The target is dihydrofolate reductase from an uncultured bacterium.

Target sequence: MTMISLVAALSANRVIGKDNAMPWHIPEELQLFKSITMGKPIIMGRKTFDAIGRRLLPGRSTIVLTQDQNLHGAGFEIAHSVEEALRLAGDVPEVMVVGGAGIYAQFLPLAHRMYLSFIPQQYDGDAFFPEFAAEEWRKVSEQEHGKFTAVVLEHIQ

Starting binder sequence: MSDDELRELFLENLDKAKENDELYKEVFKKFLKEAKKKSPKSERRIRMVYNFLRAFFNDDFVDELKQ

Predicted starting complex, target first:
Amino acid sequence: MTMISLVAALSANRVIGKDNAMPWHIPEELQLFKSITMGKPIIMGRKTFDAIGRRLLPGRSTIVLTQDQNLHGAGFEIAHSVEEALRLAGDVPEVMVVGGAGIYAQFLPLAHRMYLSFIPQQYDGDAFFPEFAAEEWRKVSEQEHGKFTAVVLEHIQ
Amino acid sequence: MSDDELRELFLENLDKAKENDELYKEVFKKFLKEAKKKSPKSERRIRMVYNFLRAFFNDDFVDELKQ
């Protein structure tokens, strides 16, 4: 069974973005994101793909989930549904969902695990991590990094 | 120039500088200055893509930023 995992950094007020960018600058959190996703297929929305300059992240296959029927390119896969994205990810131990807000919302009902970096400050933003029922999730690890707390949650069946 | 056009020009110039770390950083400083003139939104977008590229294509990114 393929593990479906969400990977996100969010503020105290659940902001994940403003104007298709992160409102904070925390290089250590980006490095954690890199290490968590290395070697695994990643699923992202079109706006997130654009925000990273449409660059293909080394060591990770990229699946762009979008309604845009005109998107074309080499080196990444294009999916038009959650089911298609999971099919394109293939028979792998874990697939990583990396945003944005709409993509997190689509995958949250299916997710088995979440890697969340909690940033203790509040930020003004226009994109938010979806609400989830905390009682449905068990904390399986927690690590303090100074500017953020890295938490891994697993879904309680 | 739109923010999308500014980002594409920035990325093109970064690609030309990728073999020279000092030039890479100078390209960033130049484009960040132009983005600041446009708006806080444009600035955030240039910083976002730069930080992402440094994190994913430079194994020393975290150590570099501690200085």

All structures and changes in binding described here come from computation, not measurement.

## Variant 1: V49A, D59H

Carrying V49A and D59H, the binder is predicted to fall far short of the baseline, the best design so far. Binder V49, in helix 3, rests against target I52, while loop residue D59 has no stable partner. The variant cannot be placed reliably on the target. Alanine may leave a hydrophobic gap, but the substitutions are not separated.

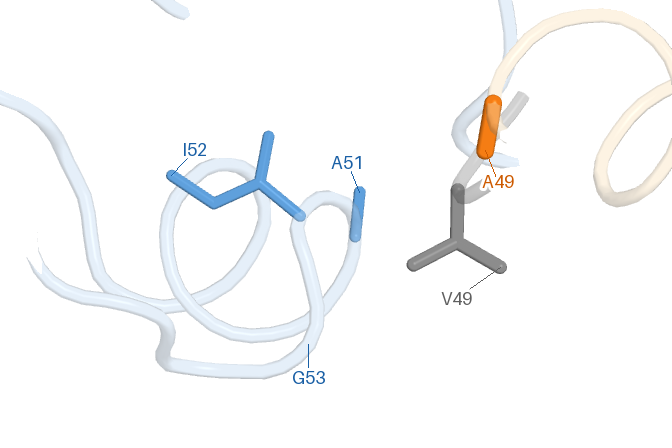
V49A overlaid on the earlier pose near target A51, I52 and G53, with the old side chain gray, the new one orange and target residues blue. In every panel, a dashed line is a polar contact in that particular model; the description keeps to bonds found in a majority of the models.

## Variant 2: N51S, L65V

The N51S, L65V variant is predicted to associate more readily than the baseline. In helix 3, serine keeps asparagine's hydrogen bond to target H25 but gives up the packing, and loop valine 65 still meets target P27. Binder M48 gains target A51, while binder F52 loses target F33 and L57. These contacts do not clearly explain the gain. Both substitutions are carried forward.

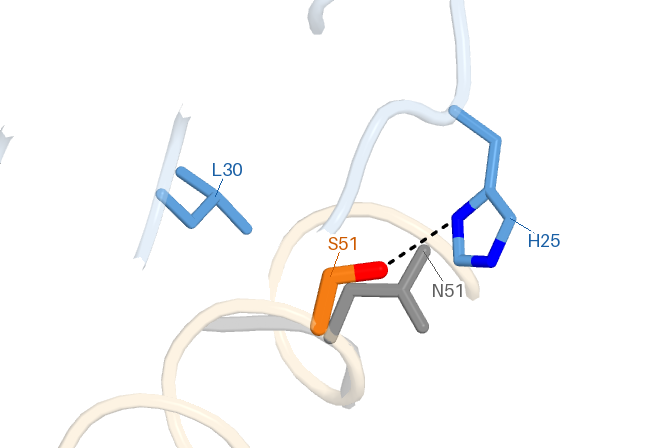
N51S with target H25 and L30.

## Variant 3: A55V

A55V, modeled alone, appears to impair binding severely. Binder A55, in helix 3, lies against target L30 and hydrogen-bonds through its backbone to target K34. Valine yields no reliable complex, so its branched side chain may be hard to accommodate in this particular baseline.

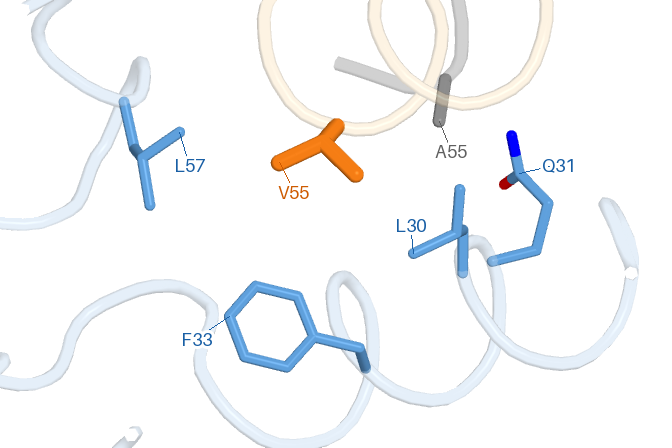
A55V with target L30, Q31, F33 and L57.

## Variant 4: F56M

For F56M, the computed result is near parity with the baseline. Binder F56, late in helix 3, contacts target F33, K34, L57 and R60. Flexible methionine trades R60 for L30 and adds a backbone hydrogen bond to K34. Binder F52 meanwhile leaves target L30 for F33 and L57. The exchanges seem to balance, and the baseline stands.

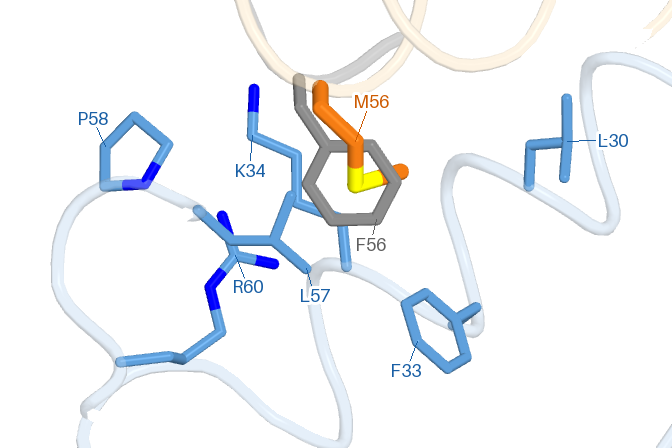
F56M with target L30, F33, K34, L57 and R60.

## Variant 5: R45H

The R45H variant's predicted binding falls far below the baseline's. Binder R45, in helix 3, donates a hydrogen bond to the backbone of target D19. With histidine, no dependable pose emerges. Arginine's reach or positive charge may matter beside this loop.

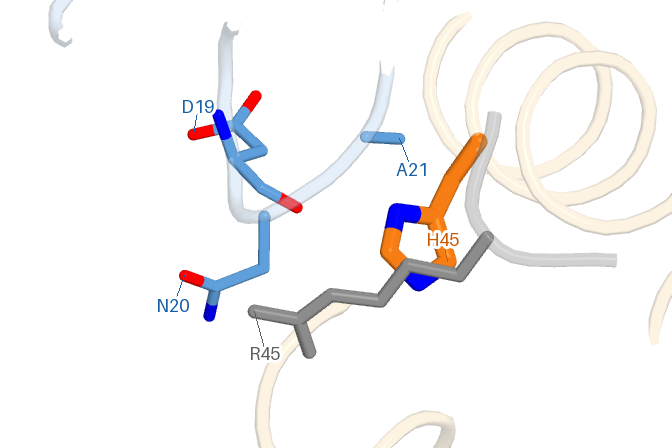
R45H with target D19, N20 and A21.

## Variant 6: F56M, V65I

Consider F56M with V65I, which is expected to worsen binding. Binder M56 contacts target F33, K34 and L57, but neither it nor binder F52 reaches target L30. Isoleucine 65, like valine, meets target P27. Because F56M alone is neutral, the loss points to V65I in this pairing.

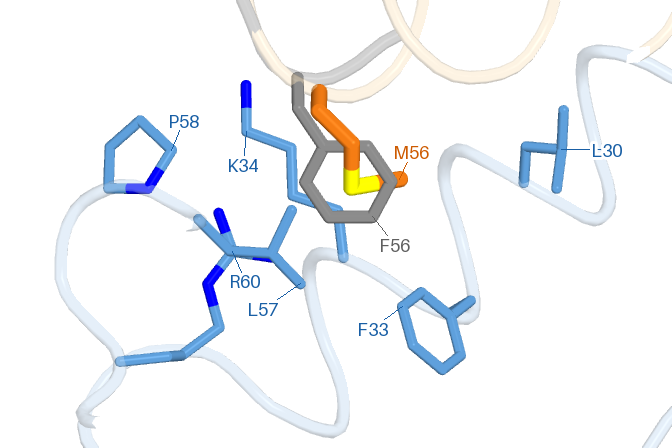
F56M with target L30, F33, K34 and L57.

## Variant 7: R45Q, F56M

With R45Q and F56M, the binder is predicted to underperform the baseline by a wide margin, and its placement is uncertain. F56M alone is tolerated, which implicates R45Q. Glutamine can donate hydrogen bonds but, like histidine, lacks the length and steady charge that arginine presents near target D19.

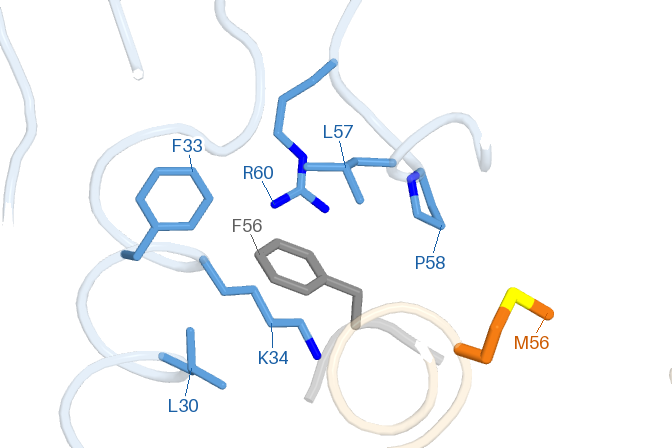
F56M overlaid on the earlier pose near target F33, K34, L57 and R60.

## Variant 8: R44W

The R44W variant is predicted to associate far less readily than the baseline. Binder R44, in helix 3, forms a salt bridge with target D19 and lies along target K18 despite their like charges. Tryptophan gives no credible pose, plausibly because it replaces the ion pair with rigid bulk.

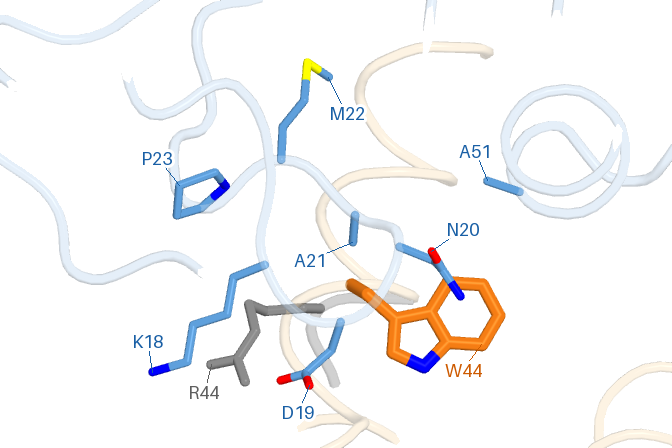
R44W overlaid on the earlier pose near target K18, D19 and P23.

## Variant 9: M48A, D59E

Modeled together, M48A and D59E appear to impair binding greatly, leaving the complex ill defined. Binder M48, in helix 3, covers target A21, M22 and A51, and binder D59 pairs with target K34 in this baseline. Glutamate keeps the charge whereas alanine removes most of a hydrophobic side chain, making M48A the likelier, though unproven, cause.

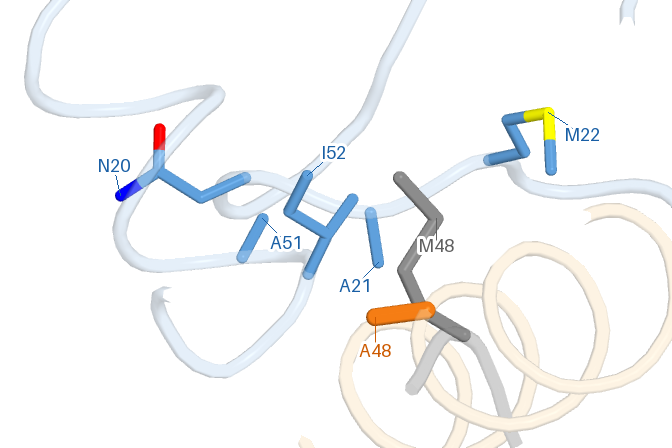
M48A overlaid on the earlier pose near target A21, M22 and A51.

## Variant 10: R7L, F57L

For R7L with F57L, the computed result is a large loss. Binder R7, in helix 1, only grazes target D50, while binder F57, at the end of helix 3, packs against target P58. No reliable pose results. Aromatic rings pack well against proline, so F57L may be costly, although R7L could also contribute.

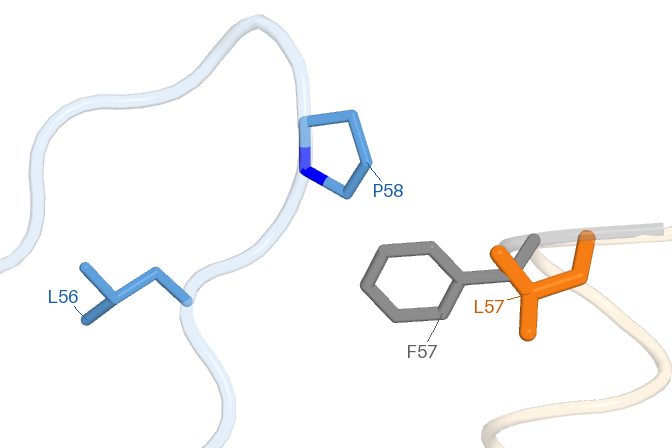
F57L with target L56 and P58.

## Variant 11: R44D, F52Y

The predicted binding of the R44D, F52Y variant is far poorer than the baseline's, with no well-defined pose. Aspartate puts a negative charge where binder R44 pairs with target D19. Tyrosine brings a hydroxyl to where binder F52, in helix 3, meets nonpolar target M22, L30 and I52. Either mismatch could suffice.

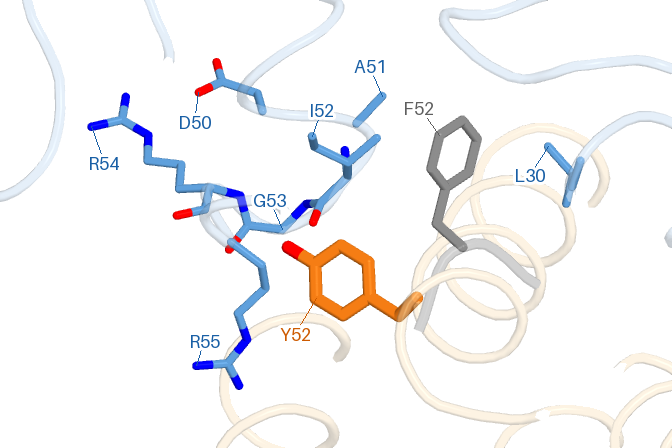
F52Y overlaid on the earlier pose near target L30 and I52.

## Variant 12: R7Y, F61Y

Consider R7Y with F61Y, which is expected to improve binding. Where arginine only brushed the target, Y7 hydrogen-bonds to the backbone of target D50, A51 and G53. Loop residue 61, previously without a stable contact, now meets target P27. Binder E8 gains a salt bridge with target R54, and the backbone of binder L11 bonds to target R55, although binder R45 loses its bond to target D19. Helix 1 seems better anchored, but neither substitution is isolated. Both enter the baseline.

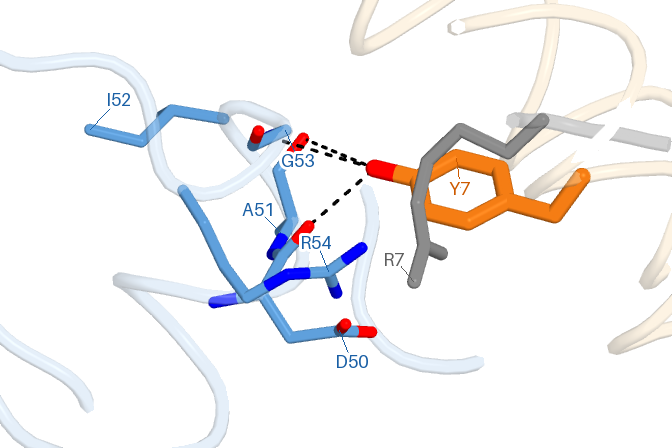
R7Y with target D50, A51 and G53.

## Variant 13: E8R, F56I

Carrying E8R and F56I, the binder is predicted to underperform the baseline substantially. Reversing the charge at position 8 in helix 1 removes the salt bridge with target R54. Isoleucine 56 retains target F33 and K34 but, unlike phenylalanine or methionine, misses target L57. Both changes may contribute.

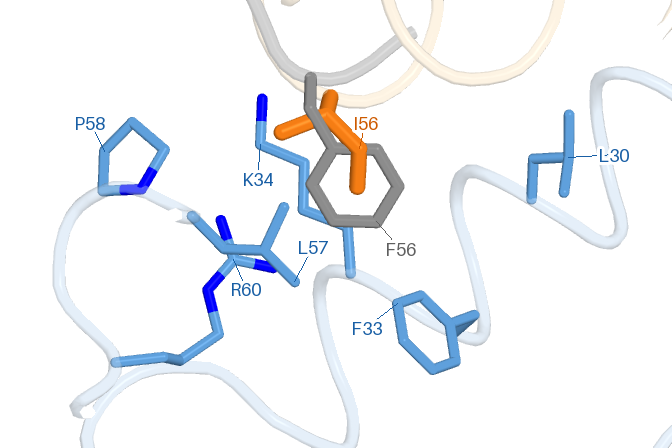
F56I with target F33, K34, L57 and R60.

## Variant 14: Y7H, E8D

The Y7H, E8D variant is predicted to associate much less readily than the baseline. Histidine loses tyrosine's hydrogen bonds to the target backbone and only skims target D50. Aspartate keeps the negative charge but no longer engages target R54. Both side chains are shorter, suggesting that reach matters here.

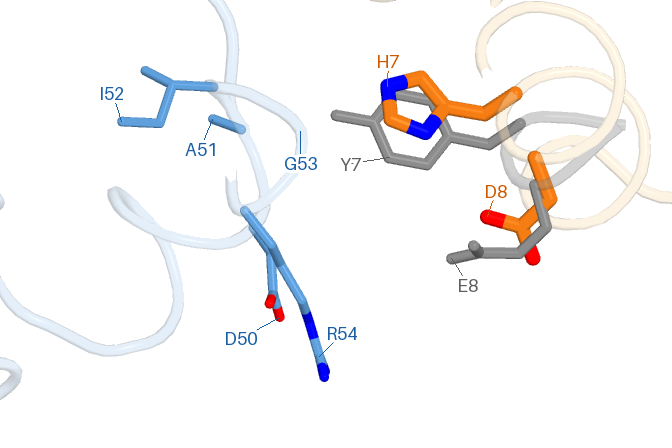
Y7H and E8D with target D50, A51, G53 and R54.

## Variant 15: F56M

Modeled on the current baseline, F56M appears to enhance binding. Methionine again trades target R60 for L30 and adds the backbone bond to target K34. This time, binder loop residue V62 also gains target P27 and Q31. The contrast with variant 4 suggests that the benefit depends on the surrounding sequence. F56M is retained.

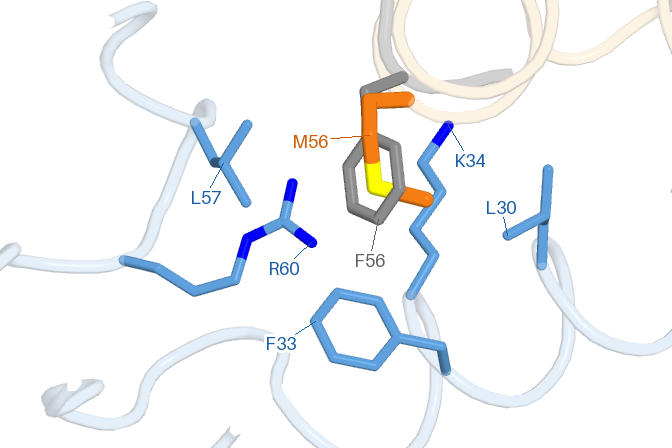
F56M with target L30, F33, K34, L57 and R60.

## Variant 16: M48L, L53S

For M48L with L53S, the computed result is a loss relative to the baseline. Leucine 48 keeps target A21 and A51 but misses M22. Serine 53, also in helix 3, largely gives up leucine's packing against target R55, and binder M56 loses target L30. Reduced nonpolar contact is a plausible cause, with neither substitution isolated.

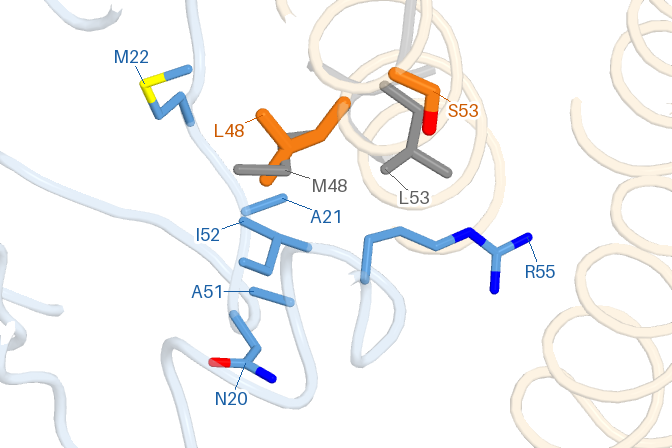
M48L and L53S with target A21, M22, A51 and R55.

## Variant 17: L32Y, A55V

The L32Y, A55V variant's predicted binding surpasses the baseline's. Binder position 32, in helix 2, has no stable target contact before or after. Valine 55 keeps alanine's contacts and adds target Q31. Binder R44 and R47 gain target P23, with R47 also meeting H25, while binder Y61 and V62 disengage. Given variant 3, valine seems to need either Y32 or the substitutions adopted since. Both changes are carried forward.

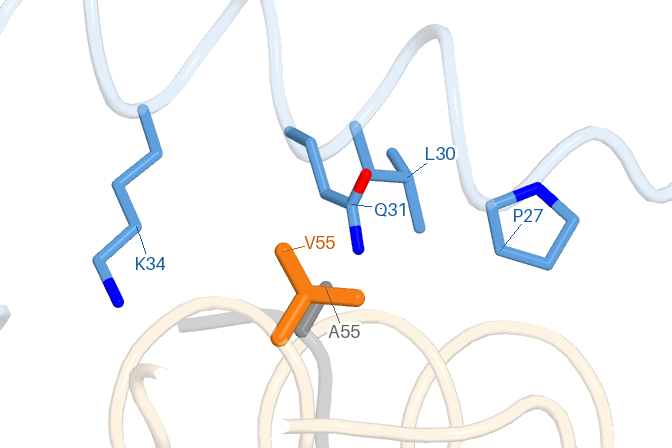
A55V with target L30, Q31 and K34.

## Variant 18: R45Q, N58D

Consider R45Q with N58D, which is expected to worsen binding sharply. Arginine and glutamine at position 45 both only skirt target D19, N20 and A21. In the loop after helix 3, aspartate 58 loses asparagine's backbone bond to target K34. Binder D15 loses its salt bridge with target R55, and binder Y7 its bonds to target A51 and G53. Both substitutions make the binder more negative, which may matter, but their effects are not separated.

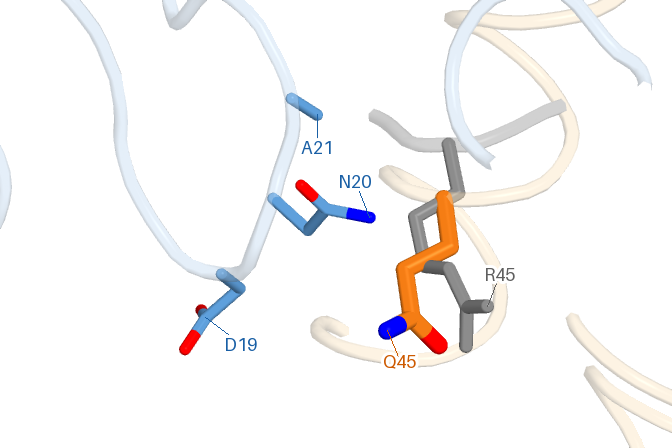
R45Q with target D19, N20 and A21.

## Final design and target preferences

The best design overall is variant 17, which carries R7Y, L32Y, N51S, A55V, F56M, F61Y and L65V. It has a confidently modeled interface and is predicted to bind far better than the starting design.

Final binder sequence: MSDDELYELFLENLDKAKENDELYKEVFKKFYKEAKKKSPKSERRIRMVYSFLRVMFNDDYVDEVKQ

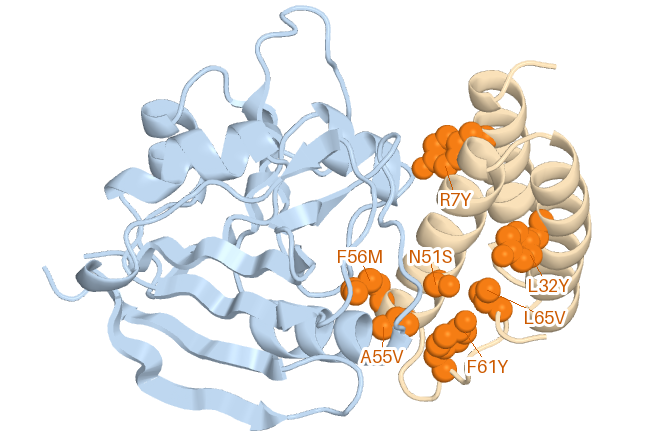
The final complex, with the target pale blue, the binder pale orange and side chains that differ from the start as orange spheres.

The predictions favor a hydrophobic face on binder helix 3. M48 covers target A21, M22 and A51, V49 meets target I52, and F52 and M56 share target L30, F33 and L57. Binder L53 and F57 extend this face to target R55 and P58. Valine at binder position 55 is favored only in the later sequence context.

Around this face, the predictions favor polar side chains with sufficient reach: binder Y7 for the target backbone at D50, A51 and G53, and binder E8 and D15 for target R54 and R55. Binder R44 pairs with target D19, and binder N58 and D59 engage target K34. Every variant replacing binder R45 fares much worse, although its final contacts are too slight to explain why.

The changes to avoid are replacing either of those arginines, shortening positions 7 and 8, reversing a paired charge, and shrinking or adding polarity to the hydrophobic face. Much of this evidence comes from double substitutions, so individual preferences remain inferences.